The target is a periplasmic or secreted lipoprotein, possibly a single domain of it.

Target sequence: MPRLPPVSGQDLVRALKRLGFHEISQRGSHVKLRNGDTLCIVPLHRDLKKGTMAGILRQAKLSSEDVLKALMQ

Starting nanobody, numbered sequentially along the chain: QVQLVESGGGLVQAGGSLRLSCAASGFTFSTSVMAWFRRAPGKEREFVAAILPDGVTTFYTDSVKGRFTISRDHAKNTVSLQMNSLRPEDTAVYYCATFDIRRSRTYWGQGTRVTVSA

The predicted pose of the binder on its target:
């Protein structure tokens, strides 16, 4: 799995919104997002660890490339 | 102040090659993602290639895979795009870009024009 640059949870949420997700709830430092039938939960940490990032991308059914492109828009 | 200055654009025949360069300053280059985007006439700006700080992890849009190679030189703070087997549909203004994680924004160069003639 290719590495991603270090990103914050807030940056990842912004990227996910650009990819069609919308925020449906927040519990503490965790934001739940939905795109159709797809759900993912993003912790709002400043530096997401690679394992956490990989898990989120798997839940969201997105590639590292998808997220990188959305971050840079 | 973040600065990205592209060079190397020009007019080339189909099948030819060009090498674009981007001089970067005003940020920590060694930890930044560097990328190339392009904007063809009448189209939106599209992703072309990116390279991570490790200098080996790369991403390419499908239409350029096998023809374009992105690279970076941390000693010179430059990113390059080697474009081989150029096609008329590669005609565009090419922009160097970086995502600044601390400011949560993308910085863009002014662009360099590439024209590929039949």
């Amino acid at each position: 799995m290719p590495r991603l640059p270090p990103v914050s949870g807030q940056d990842l949420v912004r990227a996910l919104k650009r990819l069609g997700f919308h925020e449906i709830s927040q519990r503490g430092s965790h934001v739940k997002l939905r795109n159709g039938d797809t759900l993912c939960i993003v912790p709002l940490h400043r530096d997401l660890k690679k394992g956490t990032m990989a898990g989120i991308l798997r839940q969201a059914k997105l590639s590292s490339e998808d997220v990188l492109k959305a971050l840079m828009q | 102040q973040v600065q990205l200055v592209e060079s190397g654009g020009g007019l080339v025949q189909a099948g030819g090659s060009l090498r674009l360069s981007c001089a970067a300053s005003g940020f920590t280059f060694s930890t930044s993602v560097m990328a190339w985007f392009r904007r063809a006439p009448g189209k939106e700006r599209e992703f072309v290639a990116a390279i991570l700080p490790d200098g080996v992890t790369t991403f390419y849009t499908d239409s350029v895979k096998g023809r374009f190679t992105i690279s970076r030189d941390h000693a010179k703070n430059t990113v390059s795009l080697q474009m081989n087997s150029l096609r008329p549909e590669d005609t565009a203004v090419y922009y160097c870009a970086t995502f600044d994680i601390r400011r949560s924004r993308t910085y863009w160069g002014q662009g360099t024009r590439v024209t590929v003639s039949a």

All structures and outcomes here are computed rather than measured, with binding predicted from how a model scores the interface.

## Mutant 1: F99->L

The binder's F99, in CDR3, rests against L71 on a target helix. With leucine there, the mutant scores below the starting design. L99 still touches target L71 and adds M72, while binder I101 gains target P5 and binder F59 loses target S64. An aromatic ring probably fills this site better than a smaller, branched side chain.

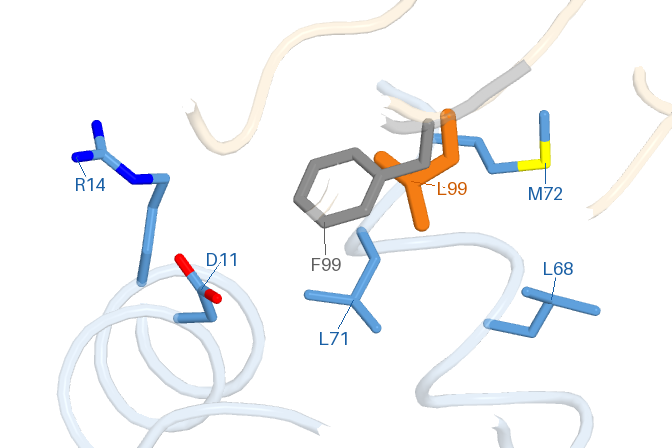
F99->L, with the old side chain in gray, the new one in orange, and target residues including L68, L71 and M72 in blue. The close-ups each come from a single predicted structure, whose polar contacts are dashed; only those that persist from model to model count as bonds in the text.

## Mutant 2: L52->I

In CDR2, L52 lies along the target's N-terminal loop at R3, L4 and P5. Isoleucine is predicted to be neutral, and leucine stays. I52 only grazes target R3, which suggests that leucine's particular contacts are dispensable when a similar aliphatic residue takes its place.

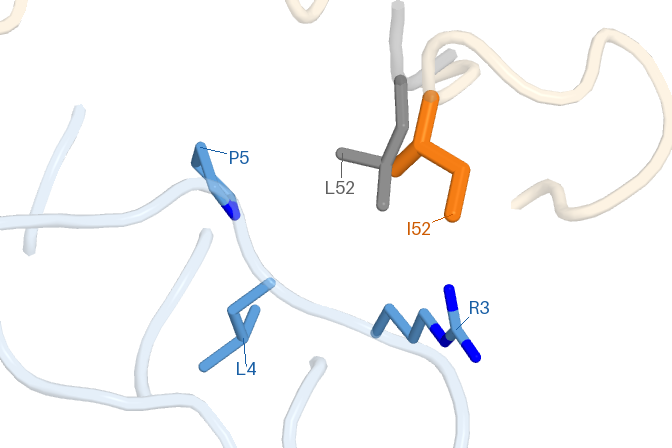
L52->I beside target R3, L4 and P5.

## Mutant 3: T57->R

Arginine replaces T57, a CDR2 residue that just brushes target R3. The mutant is expected to be a much weaker binder than the starting design. The model cannot place it reliably on the target, so its contacts are unknown. A long, positive side chain may be both crowded and repelled near R3.

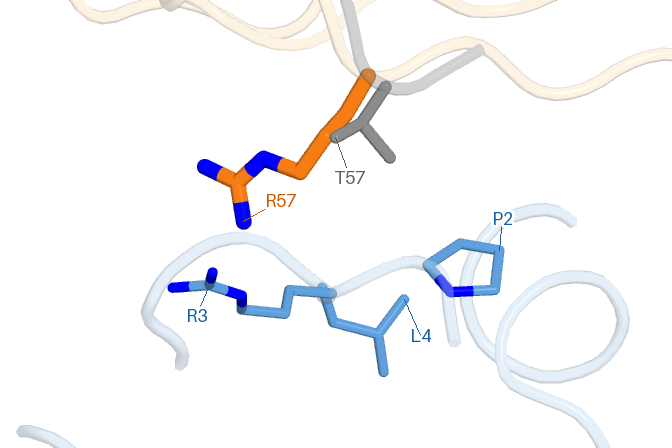
T57->R with target P2, R3 and L4.

## Mutant 4: L52->Q

This substitution puts a polar amide where binder L52 meets target R3, L4 and P5. It scores far below the starting design, and no dependable bound structure emerges. Since isoleucine is tolerated, the loss of aliphatic character is a plausible cause.

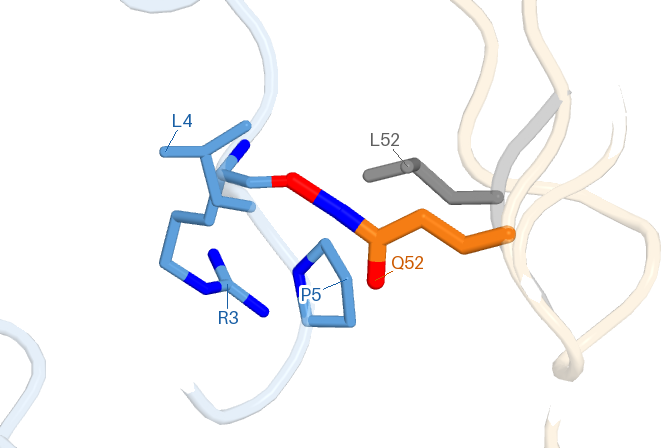
L52->Q next to target R3, L4 and P5.

## Mutant 5: T57->D

Binder T57, with its marginal contact to target R3, becomes aspartate. The mutant is predicted to bind better than the starting design and is carried forward as the best design so far. D57 sits more fully against R3. A short polar side chain without threonine's branching may fit more easily here; the opposite charges could help, but no salt bridge is modelled.

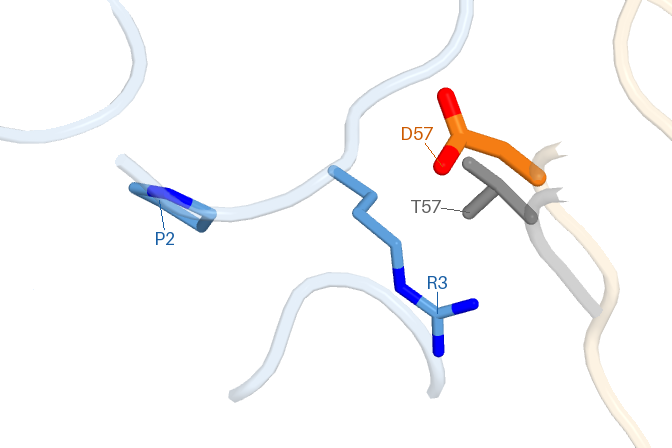
T57->D near target P2 and R3.

## Mutant 6: F99->M

Binder F99, which now touches target D11 as well as L71, changes to methionine. By the score, this is inferior to the best design so far. M99 meets target L71 and M72 but not D11, and binder I101 picks up target P5. As with leucine, hydrophobicity alone seems unable to stand in for the flat, rigid ring.

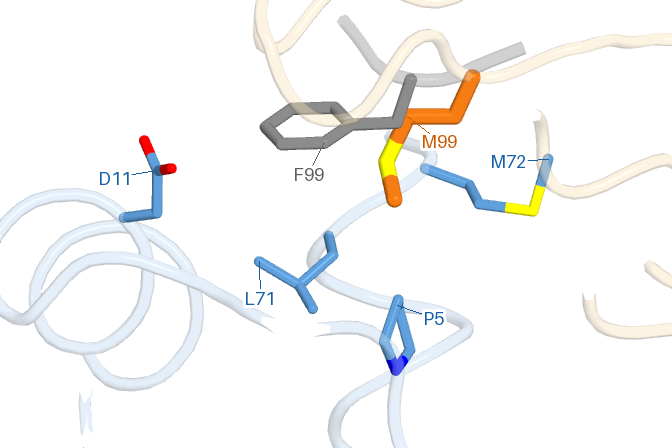
F99->M among target P5, D11, L71 and M72.

## Mutant 7: D57->Q

Glutamine, longer and uncharged, replaces binder D57 at its contact with target R3. The substitution is predicted to be deleterious. Q57 lies against target P2 instead, so the extra length may keep it from settling beside R3.

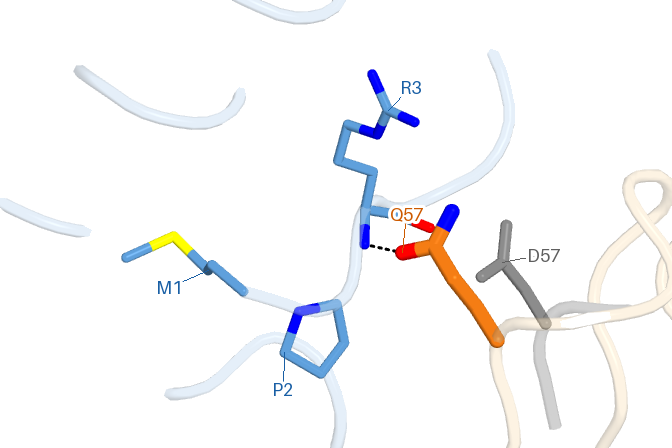
D57->Q with target M1, P2 and R3.

## Mutant 8: D57->N

Asparagine keeps the shape of binder D57, which leans on target R3, but removes its charge. The mutant scores about level with the best design so far, and aspartate is retained. N57 stays against R3 and hydrogen bonds to it, while binder L52 loses target P5. A negative charge appears unnecessary here.

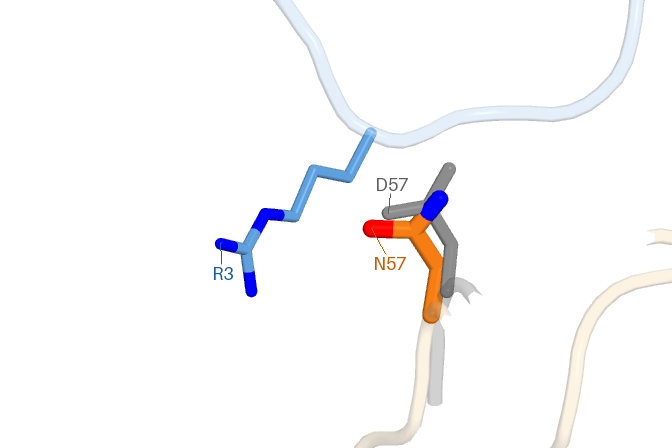
D57->N beside target R3.

## Mutant 9: F59->E

F59 in CDR2 spans target R3 and the helical residues S64, E65 and L68. With glutamate in its place, the nanobody is predicted to bind far worse and has no trustworthy bound arrangement. Likely costs are the loss of the ring covering L68 and a new negative charge near E65.

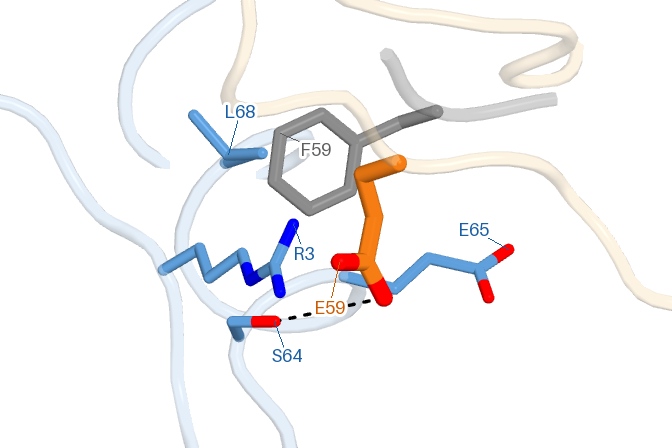
F59->E with target R3, S64, E65 and L68.

## Mutant 10: V33->W

Tryptophan replaces V33 of CDR1, which touches both P5 on the target's loop and L68 on its helix. The result is far inferior by the score. The model finds no convincing placement, perhaps because the space between loop and helix cannot hold an indole ring.

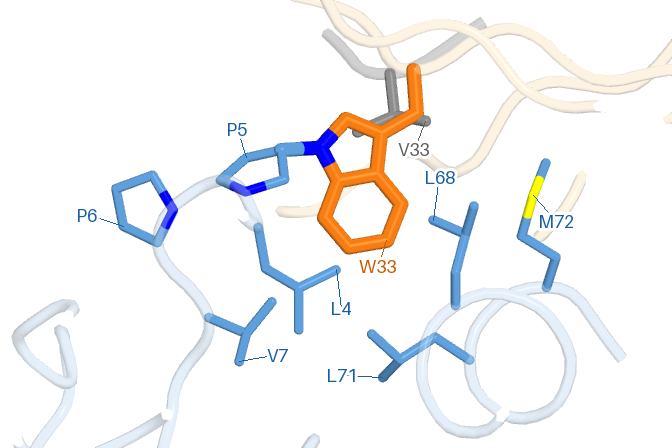
V33->W amid target residues including P5, L68 and L71.

## Mutant 11: D57->F

Binder D57 trades the carboxylate next to target R3 for a phenyl ring. This mutant is expected to be a weaker binder than the best design so far. F57 contacts target P2 instead. Binder L52, F59 and F99 lose target P5, S64 and D11 respectively, while binder I101 gains P5. Like glutamine, phenylalanine may be too large for the spot beside R3.

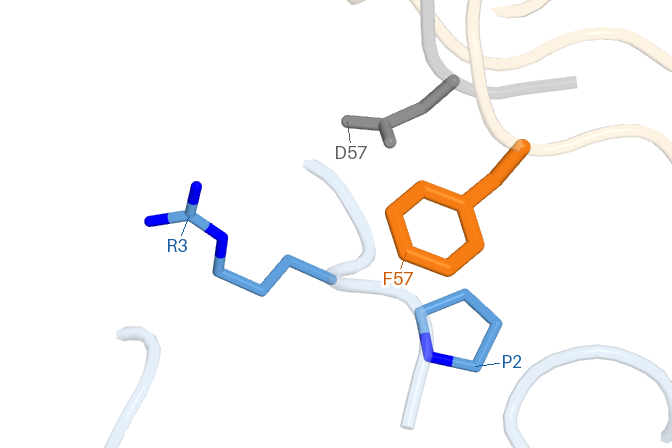
D57->F near target P2 and R3.

## Mutant 12: T106->M

T106 in CDR3 sits against target M72. Methionine at this position is predicted to be strongly deleterious, and the complex is too uncertain to show contacts. The longer side chain may crowd the end of the target helix. It also lacks threonine's hydroxyl, which could matter because T106 hydrogen bonds to the M72 backbone in the starting design.

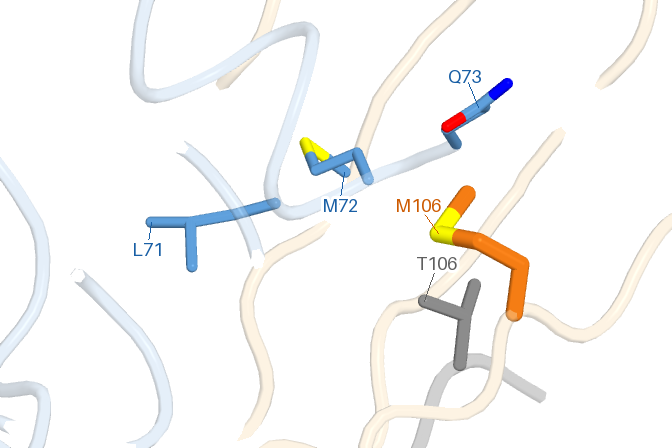
T106->M with target L71, M72 and Q73.

## Mutant 13: D57->S

Serine shortens the binder side chain that D57 presents to target R3. Predicted binding is essentially unchanged, so aspartate remains. S57 keeps the R3 contact, supporting the idea that a compact polar residue matters more than charge.

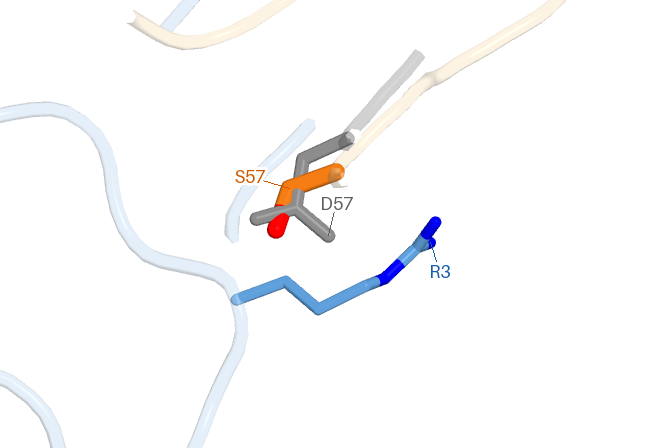
D57->S next to target R3.

## Mutant 14: A35->I

The methyl group of A35, in CDR1, meets target M72. The isoleucine mutant scores below the best design so far. I35 still touches M72, and binder W108 now does too, so the contacts alone do not explain the drop. The added bulk might strain an already snug fit.

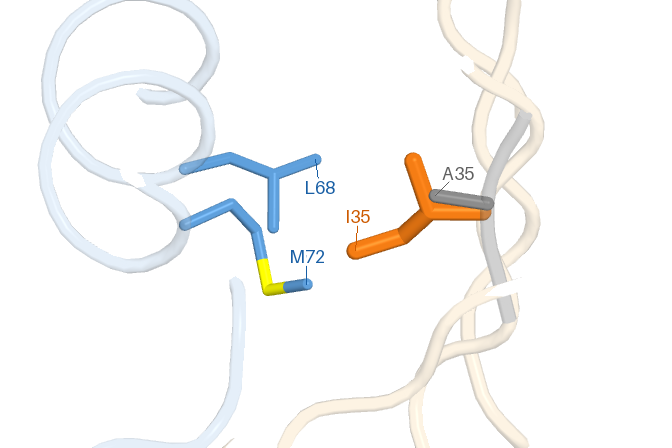
A35->I beside target L68 and M72.

## Mutant 15: S104->R

Arginine replaces S104, the CDR3 residue that hydrogen bonds to target D11. The mutant is predicted to bind worse. R104 forms a salt bridge with target D11 and a hydrogen bond to Q10, but also presses against the positive R14. Binder L52 and F99 lose target P5 and D11 respectively, while binder I101 gains P5. Repulsion from R14, along with these shifts, may outweigh the new bonds.

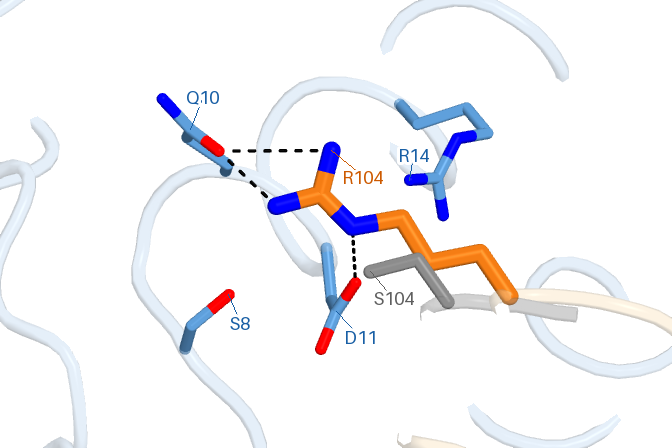
S104->R with target S8, Q10, D11 and R14.

## Mutant 16: L52->Y

Binder L52, touching target L4 and P5 in the best design so far, becomes tyrosine. The mutant scores far below that design. Y52 keeps both contacts and adds a hydrogen bond to the L4 backbone, and binder F47 gains target E65. These contacts do not account for the result, though a large ring with a polar tip may suit the site less than an aliphatic group does.

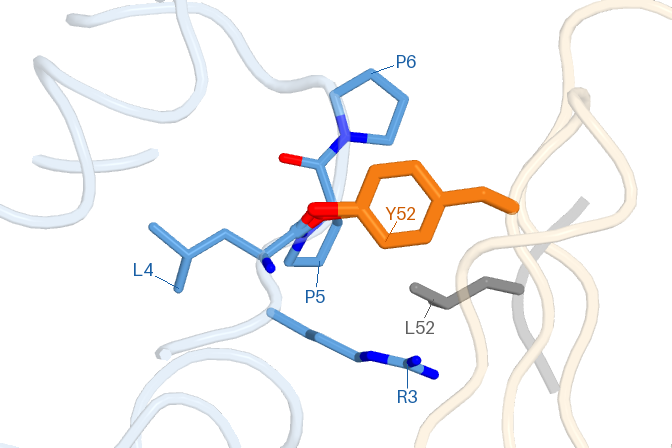
L52->Y along target R3, L4, P5 and P6.

## Mutant 17: I101->F

Phenylalanine replaces I101 of CDR3, which rests on target P6. This mutant is far superior by the score to the best design so far, and the substitution is kept. F101 lies against target P5 and V7 instead. Binder L52 and D57 now reach target P2, while binder L52, F59 and F99 lose target P5, S64 and D11 respectively. The broad ring probably covers this nonpolar stretch of loop better, although the surrounding rearrangement may also contribute.

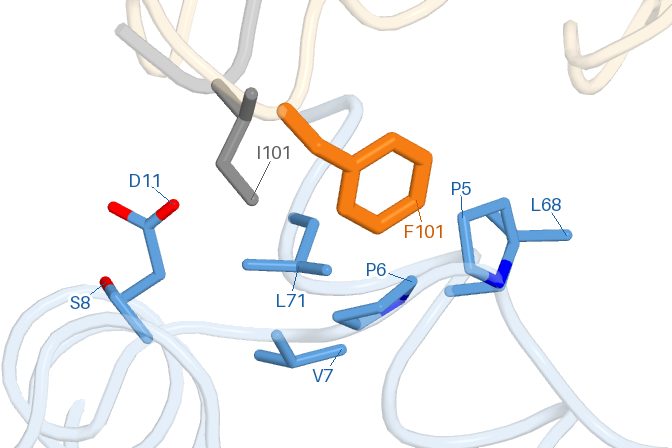
I101->F with target residues including P5, P6 and V7.

## Final design

The best design overall carries T57->D and I101->F, and is predicted to bind far better than the starting nanobody, with a confidently modelled interface.

Final sequence: QVQLVESGGGLVQAGGSLRLSCAASGFTFSTSVMAWFRRAPGKEREFVAAILPDGVDTFYTDSVKGRFTISRDHAKNTVSLQMNSLRPEDTAVYYCATFDFRRSRTYWGQGTRVTVSA

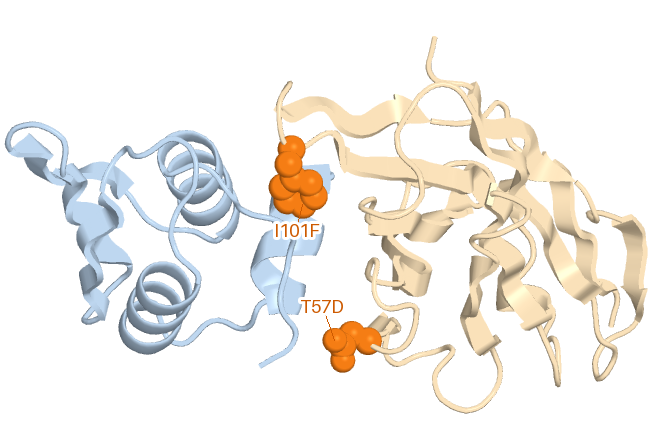
The whole final complex, with the target in pale blue, the binder in pale orange, and the substituted side chains D57 and F101 as orange spheres.

## What the predictions favor

The predictions favor a largely hydrophobic binder surface covering the target's N-terminal loop and its helix from E65 to M72. On the loop, they prefer phenylalanine to isoleucine at binder position 101, against target P5 and V7. Binder position 52 does best with an aliphatic residue, leucine or isoleucine, and position 57 with a short polar one, where aspartate, asparagine and serine score alike.

Along the helix, phenylalanine is favored at binder position 59, over target E65 and L68, and at 99, over target L71 and M72. Binder V33 and A35 appear to need small side chains. Framework residues F37 and F47 touch target M72 and K69 respectively, but no alternatives are tested. Small hydroxyl residues suit binder positions 104 and 106, which hydrogen bond to target D11 and the M72 backbone.

The predictions argue against extra bulk at binder positions 33, 35, 57 and 106, glutamine or tyrosine at 52, and loss of the ring at 99. They also disfavor the substitutions that would bring like charges together: arginine near target R3 or R14, and glutamate near target E65.